Engineer: The target is a nuclear transport factor 2 family protein from Pseudomonadota, and the design is a 90-residue minibinder.

Target sequence: MDKNALSLIHSQLHQYFDALYFCDVNRLQQVFHPDAIYINATDHPLSKLEMASYFSIVEKRIPPASQNALRQDKVVSINLIHERLAIVHVECAIQPKYFYDALTLIYEHQQWKIISKVFQYEIL

Starting binder: NKKKKKKGVSEEELEEMIKELKKEIKKAMKYVIEELKEKYGEDNKEKVEEIVKAARRQFNRILKLLRETGDYEQAKNLMLMYAQNFVHDP

The predicted pose of the binder on its target:
């Protein structure tokens, strides 16, 4: 397993978790590919968002950090596929929900970027 | 991590805070219900009812938190955060 790729992916995932906890859209924009897919797979019909709409929602959120909300960030698995693709399972709490994220990351322009976020959630 | 209790709030002041937060919760519940009905439509009534039930439970917990801490701004901000998060996904 490529230790450099794994380390870089972990760094991006930590930025992702922090971006959501602090509602930091600048960090979020740095970890997401601008053409990334966003799909809520718990609810029907499926809810899709364009990146600009997703970032706008996060920007307007009350940050979990402002409420000292308990963090339950978890990297469950990272599966490198060949050289420039990774399939990642992460979980996190954004109260009152707990999220199970299926993330696809691609390596492009010397950075790992999220190209797909498909998730389910449960209510805590 | 026990929450810090705010002392110096009279029982009369606390009851007024509770009364005011209940008013805000009614507005938040209306917002959640209206947004979820628009998002899921009439064909997903059971899902909307499930989320509304969870929201009532969480808002009752926030009222209990306010009674325990006397910190109105904390409770209101938490209530608003939860209302947003019942409607929108991060």
């Amino acid at each position: 397993m490529d230790k450099n790729a794994l380390s870089l992916i972990h760094s991006q995932l930590h930025q992702y978790f922090d971006a959501l906890y602090f509602c930091d859209v600048n960090r979020l924009q740095q970890v997401f590919h601008p053409d990334a897919i966003y799909i809520n797979a718990t609810d029907h019909p499926l809810s899709k968002l364009e990146m600009a709409s997703y970032f706008s929602i996060v920007e307007k959120r009350i940050p979990p950090a402002s409420q000292n909300a308990l963090r339950q960030d978890k990297v469950v698995s990272i599966n490198l596929i060949h050289e420039r693709l990774a399939i990642v399972h992460v979980e996190c709490a954004i109260q009152p929900k707990y999220f199970y994220d299926a993330l696809t990351l691609i390596y492009e322009h010397q950075q790992w970027k999220i190209i797909s976020k498909v998730f389910q959630y449960e209510i805590l | 991590n026990k929450k810090k209790k705010k002392k110096g709030v009279s029982e009369e002041e606390l009851e007024e805070m509770i009364k005011e937060l209940k008013k805000e919760i009614k507005k938040a519940m209306k917002y959640v219900i209206e947004e979820l009905k628009e998002k899921y439509g009439e064909d997903n009534k059971e899902k909307v009812e499930e989320i509304v039930k969870a929201a009532r439970r969480q808002f009752n917990r926030i009222l209990k938190l306010l009674r325990e801490t006397g910190d109105y701004e904390q409770a209101k901000n938490l209530m608003l955060m939860y209302a947003q998060n019942f409607v929108h996904d991060p």

What is the site like?

Analyst: It spans helices, strands and loops of the target, mixing aromatic and aliphatic side chains with polar and charged ones. All structures and outcomes here come from computation, not from experiment.

Engineer: Would I regret ordering p.Ile51Val with p.Gln84His, binding-wise?

Analyst: Not really; predicted binding is about unchanged. In binder helix 2, Ile51 only grazes target Tyr121 and Ile123, and the shorter valine has no lasting contact. In helix 3, His84 lies against target Ile62 as glutamine does, but its hydrogen bond moves from that residue's backbone to the backbone of target Lys60. The starting design remains the current lead.

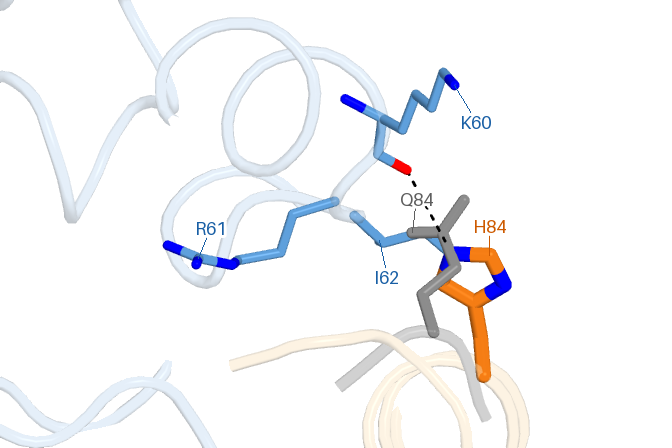
The replacement p.Gln84His, with the old side chain gray, the new one orange, and target Lys60, Arg61 and Ile62 blue. Here and below, any dashes link polar atoms that lie close in one sampled model; a bond that most other predictions lack is treated as absent in the text.

Engineer: Tell me if p.Asn44Leu compromises binding.

Analyst: No, modelled binding is intact. This binder loop residue trades a hydrogen bond to the backbone of target His44 for packing against target His44 and Pro45. The exchange seems roughly even, and it isn't kept.

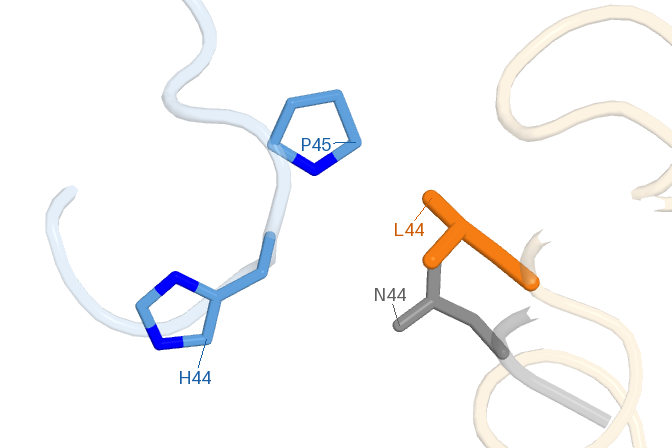
Binder p.Asn44Leu beside target His44 and Pro45.

Engineer: I'd welcome your opinion on whether p.Arg57Lys pushes affinity up or down.

Analyst: Neither direction, the prediction suggests. Arg57 in binder helix 2 just brushes target Leu124, and lysine keeps the charge without a steady contact. There is probably little to lose, and arginine stays.

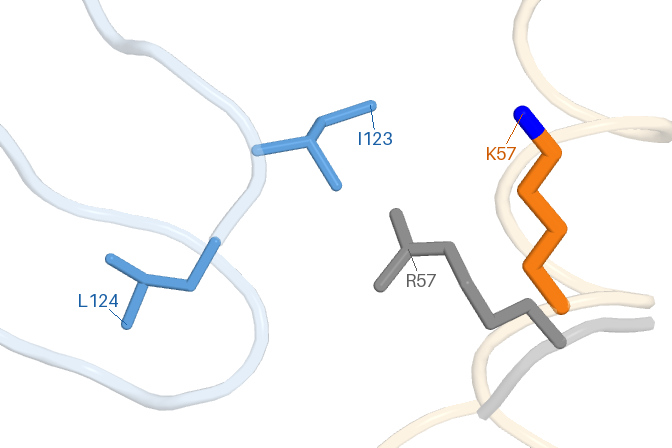
Binder p.Arg57Lys near target Ile123 and Leu124.

Engineer: I'm thinking about p.Asn77Gly. Worth it?

Analyst: Probably, yes. A gain in binding is predicted. Asn77 in binder helix 3 skims target Ile62 and Gln67, while glycine skims only Gln67. Binder Met81 gains packing against target Pro64, although binder Asn85 loses its hydrogen bond to target Arg61. Removing the side chain may let the helix settle better against this target loop. This becomes the current lead.

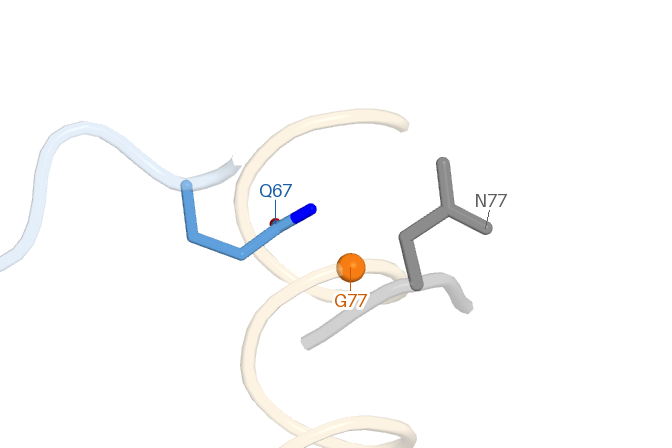
Binder p.Asn77Gly with target Gln67.

Engineer: Which direction does affinity move with p.Phe86Ser?

Analyst: Downward, as computed. Phe86 in binder helix 3 rests against target Pro96 and Ile123, nonpolar surfaces that a small, polar serine would cover poorly. That is only an inference, because the variant can't be placed reliably on the target. Phenylalanine stays.

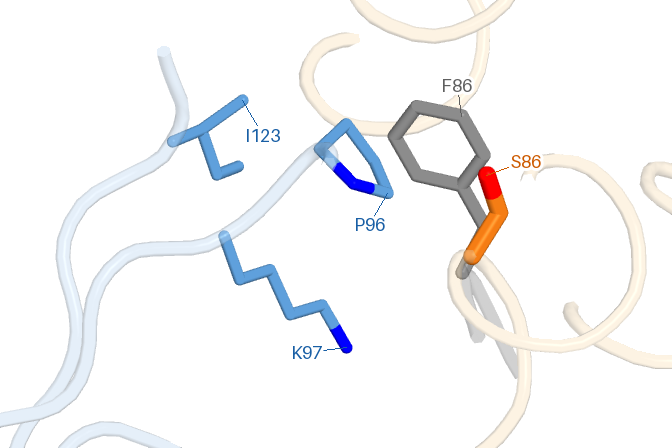
Binder p.Phe86Ser with target Pro96, Lys97 and Ile123.

Engineer: Is p.Met81Gln something I'd regret ordering?

Analyst: Probably; predicted binding gets worse. Met81 in binder helix 3 lies across target Ile62, Pro64 and Gln67. Glutamine has similar reach, but its amide may suit that patch less than methionine's flexible, hydrophobic end. How the variant docks is uncertain, and it is dropped.

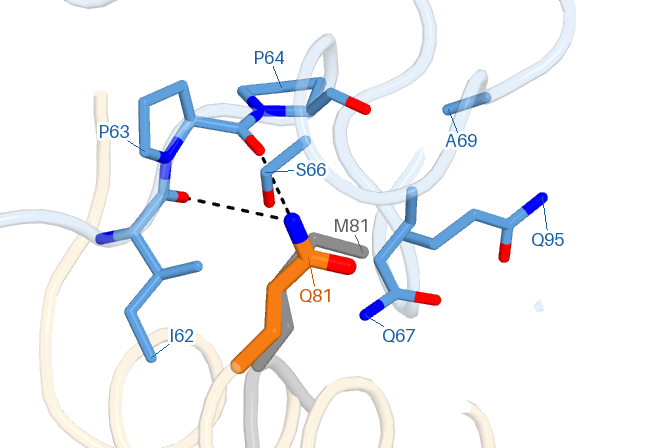
Binder p.Met81Gln among target residues including Ile62, Pro64 and Gln67.

Engineer: Tell me if p.Asn44Gln with p.Pro90Ile compromises binding.

Analyst: It doesn't; the pair is predicted to strengthen it. Binder Gln44 hydrogen-bonds to the backbone of target His44, which asparagine only brushes in the current lead. At the binder's tip, Ile90 keeps proline's packing against target Ile94 and Phe99 and adds Arg61, while its backbone bonding shifts from target Tyr54 and Lys117 to Tyr38. The gain comes despite binder Asp89 losing its links to target Asn40 and Lys97. This step can't apportion the credit, and both replacements are carried forward.

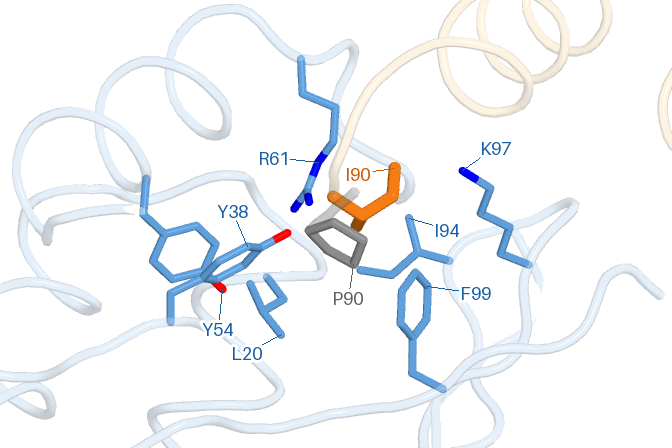
Binder p.Pro90Ile with target residues including Tyr38, Arg61, Ile94 and Phe99.

Engineer: In your opinion, does p.His88Phe push affinity up or down?

Analyst: Up, by the prediction. In the binder's tail, His88 offers a backbone hydrogen bond to target Lys97. Phenylalanine instead leans on target Ile57 and Arg61, where its nonpolar ring plausibly suits the isoleucine and the arginine's long side chain. Binder Asp89 also regains its hydrogen bond to target Asn40. Phe88 joins the current lead.

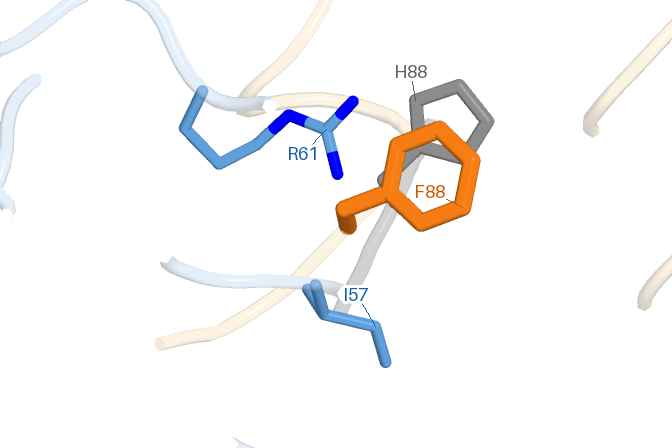
Binder p.His88Phe beside target Ile57 and Arg61.

Engineer: I'm considering p.Asp89Ile. Worth it?

Analyst: Probably not; binding is predicted to fall. In the binder's tail, Asp89 hydrogen-bonds to target Asn40 and forms a salt bridge with target Lys97, though it sits near the like charge of target Asp43. Isoleucine retains the packing against target Phe99, Phe119 and Tyr121 but loses the polar links, which seem to outweigh any repulsion. Aspartate stays.

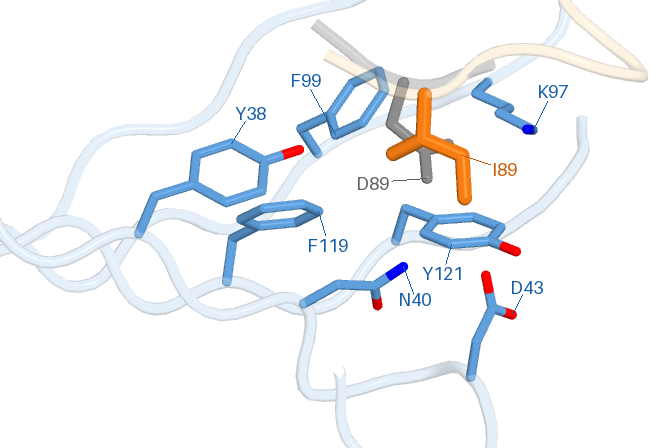
Binder p.Asp89Ile with target residues including Asn40, Asp43, Lys97 and Phe119.

Engineer: Which way does affinity move with the reversion p.Ile90Pro?

Analyst: Downward, in the model. In the current lead, Ile90 nestles among target Leu20, Val58, Arg61 and Ile94, with its backbone bonded to target Tyr54 and Lys117. Proline manages only packing against target Phe99 and a backbone bond to target Tyr38. Since binder Gln44 is unchanged, this step isolates a benefit of isoleucine, probably from filling that largely hydrophobic pocket. Isoleucine is kept.

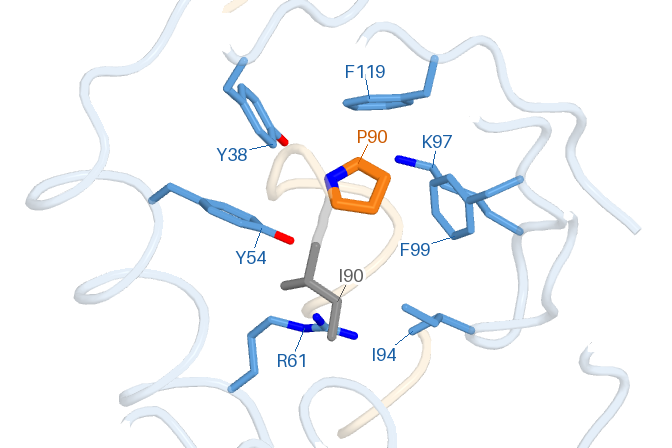
Binder p.Ile90Pro with target residues including Tyr38, Tyr54, Ile94 and Phe99.

Engineer: Would I regret ordering p.Ala54Leu?

Analyst: Probably; computed binding gets worse. Ala54 in binder helix 2 hardly reaches target Ile123, whereas leucine packs against it. Elsewhere, though, binder Gln84, Asp89 and Ile90 lose packing against target Arg61, Phe99 and Val58, respectively. The added bulk may shift the binder's seating, so alanine stays.

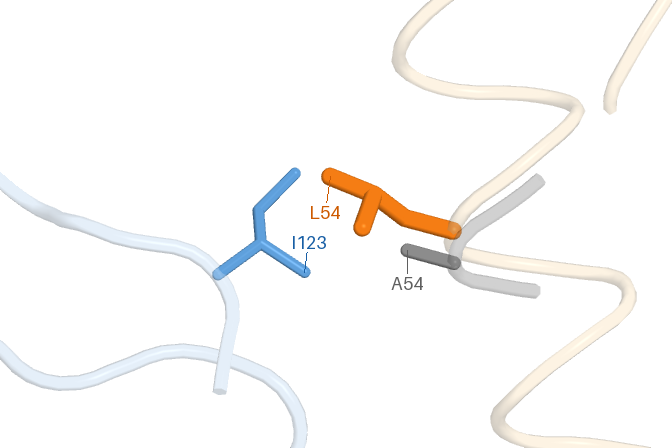
Binder p.Ala54Leu beside target Ile123.

Engineer: Tell me whether p.Tyr82His compromises binding.

Analyst: Yes, and the predicted loss is large. Either ring in binder helix 3 sits against target Gln95 and Pro96, so the local contacts don't explain it. Farther away, binder Asp89 loses its salt bridge to target Lys97. Perhaps the smaller, more polar ring supports the whole arrangement less well. Tyrosine is retained.

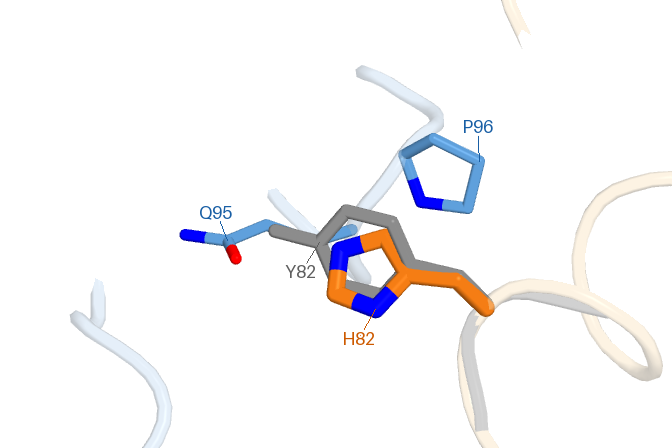
Binder p.Tyr82His with target Gln95 and Pro96.

Engineer: I'd welcome your view on whether p.Arg67Lys with p.Gln74Ser pushes affinity up or down.

Analyst: Neither, it seems from the prediction. Position 67 in binder helix 2 has no stable target contact with either side chain, and position 74 in helix 3 only grazes target Gln67 before and after. Both look peripheral, and neither replacement is kept.

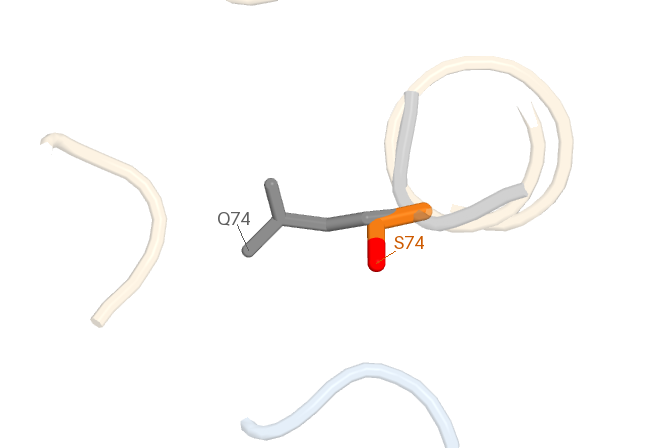
Binder p.Gln74Ser, with no target residue close enough to be drawn.

Engineer: I'm thinking about p.Asp89Tyr. Worth it?

Analyst: Probably not; binding is predicted to fall sharply. This binder tail position gives up its links to target Asn40 and Lys97 and its packing against target Phe99, Phe119 and Tyr121. Tyrosine lies instead against target Tyr38, Ser47, Leu49 and Ile57. The bulky, neutral ring apparently can't take aspartate's place, and the current lead stands.

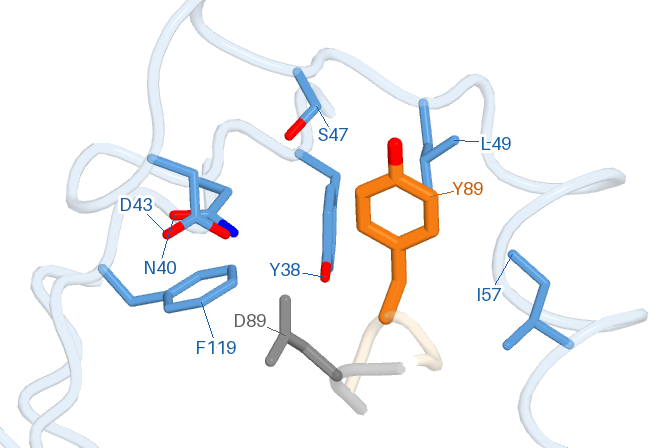
Binder p.Asp89Tyr with target residues including Tyr38, Asn40, Ser47, Leu49 and Ile57.

Engineer: Which direction does affinity move with p.Phe88Gln?

Analyst: Downward, as modelled. The binder's tail loses the ring's packing against target Ile57 and Arg61. Glutamine makes a backbone hydrogen bond to target Lys97, as the original histidine does, which suggests that the packing is worth more than that bond. Phenylalanine remains.

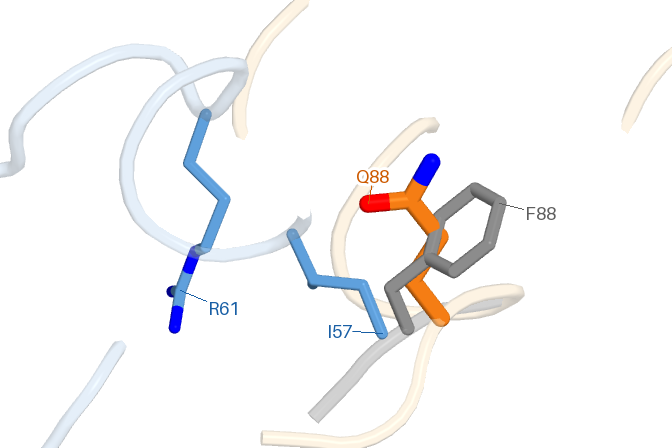
Binder p.Phe88Gln near target Ile57 and Arg61.

Engineer: Is p.Asp89Pro an order I'd regret?

Analyst: Probably; binding is expected to weaken. Proline in the binder's tail touches target Leu49 and Ile57, abandoning aspartate's aromatic neighbours and its links to target Asn40 and Lys97. Isoleucine and tyrosine lose those links too, which points to a shared cause. Aspartate is kept.

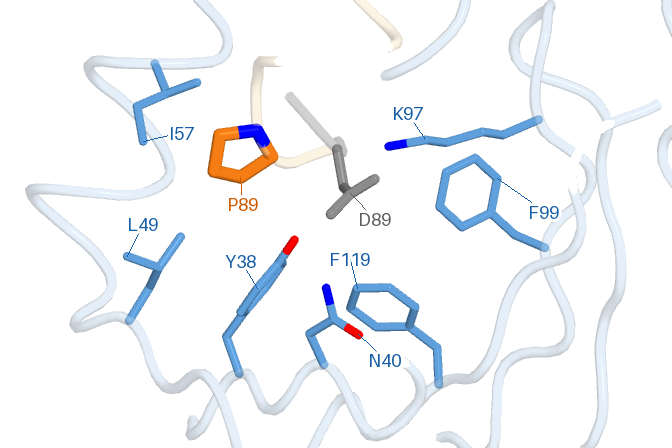
Binder p.Asp89Pro with target residues including Asn40, Leu49, Ile57 and Lys97.

Engineer: Tell me if p.Gln58Phe with p.Gly77Asn compromises binding.

Analyst: Yes, predicted binding is compromised. In binder helix 2, Phe58 packs against target Pro96 and Leu124 but can't make glutamine's hydrogen bond to the Leu124 backbone. In helix 3, the restored Asn77 again skims target Ile62 and Gln67, and binder Met81 loses target Pro64, mirroring the earlier glycine step. Either replacement could contribute, and neither is adopted.

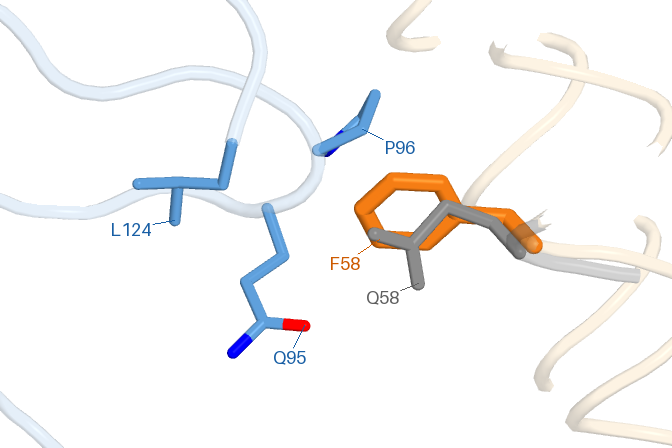
Binder p.Gln58Phe with target Gln95, Pro96 and Leu124.

Engineer: Would you say p.Phe88Trp pushes affinity up or down?

Analyst: Down, according to the prediction. In the binder's tail, tryptophan rests on target Lys60 instead of Ile57 and Arg61. Neighbouring binder Asp89 loses its salt bridge to target Lys97 and its packing against target Phe99 and Phe119. The larger ring may be too big for phenylalanine's spot, and it is set aside.

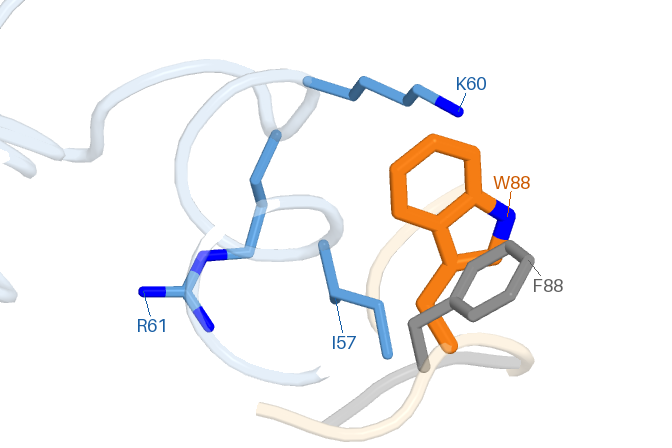
Binder p.Phe88Trp with target Ile57, Lys60 and Arg61.

Engineer: I'm considering p.Tyr40Arg. Worth it?

Analyst: Probably not; a fall in binding is predicted. Tyr40 in binder helix 1 hydrogen-bonds to target Asp43 and Tyr121 and lies against Asp43. Arginine keeps that packing but swaps the hydrogen bonds for a salt bridge to Asp43. Meanwhile, binder Lys39 loses its own bridge to that residue, and binder Asp89 loses its bond to target Asn40. The new charge pair may merely displace an existing one, so tyrosine stays.

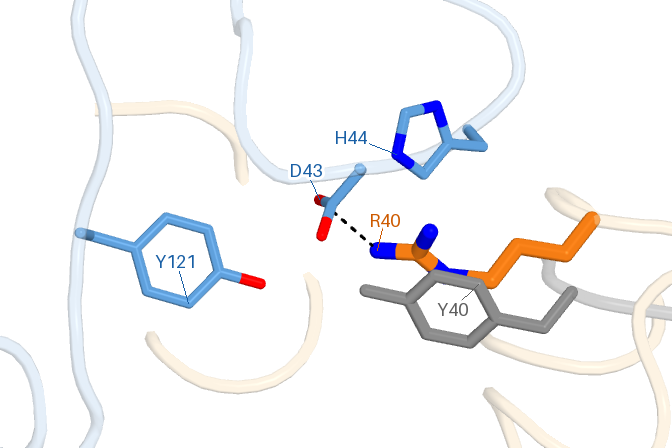
Binder p.Tyr40Arg with target Asp43, His44 and Tyr121.

Engineer: Which design comes out best overall?

Analyst: The one carrying p.Asn44Gln, p.Asn77Gly, p.His88Phe and p.Pro90Ile. It is predicted to bind far better than the start, and its interface is modelled with confidence.

Final binder: NKKKKKKGVSEEELEEMIKELKKEIKKAMKYVIEELKEKYGEDQKEKVEEIVKAARRQFNRILKLLRETGDYEQAKGLMLMYAQNFVFDI

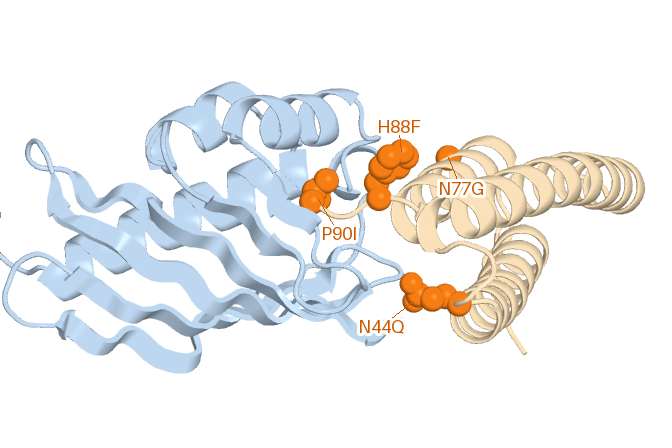
The whole final complex, with the target pale blue, the binder pale orange, and side chains that differ from the start as orange spheres.

Engineer: So what does this target want from a binder?

Analyst: The predictions favor a binder tail with an acid between hydrophobic side chains. Phe88 covers target Ile57 and Arg61, Asp89 pairs with target Asn40 and Lys97, and Ile90 fills the pocket at target Leu20, Val58 and Ile94.

Along binder helix 3, they favor glycine at 77, methionine at 81 against target Ile62 and Pro64, and the rings of Tyr82 and Phe86 around target Pro96. Elsewhere on the binder, they prefer a small Ala54 and a hydrogen-bonding Tyr40. Binder Gln58 is sensible to retain for its bond to the target backbone, though its contribution isn't isolated. The replacements tried at binder positions 51, 57, 67 and 74 make little difference, as do leucine at 44 and histidine at 84, though some are seen only in pairs.

For predicted binding, the binder replacements most worth avoiding are histidine at 82 and tyrosine at 89. The predictions also disfavor other uncharged residues tried at 89, polar substitutes at 81, 86 and 88, extra bulk at 54 and 88, arginine at 40 and proline at 90.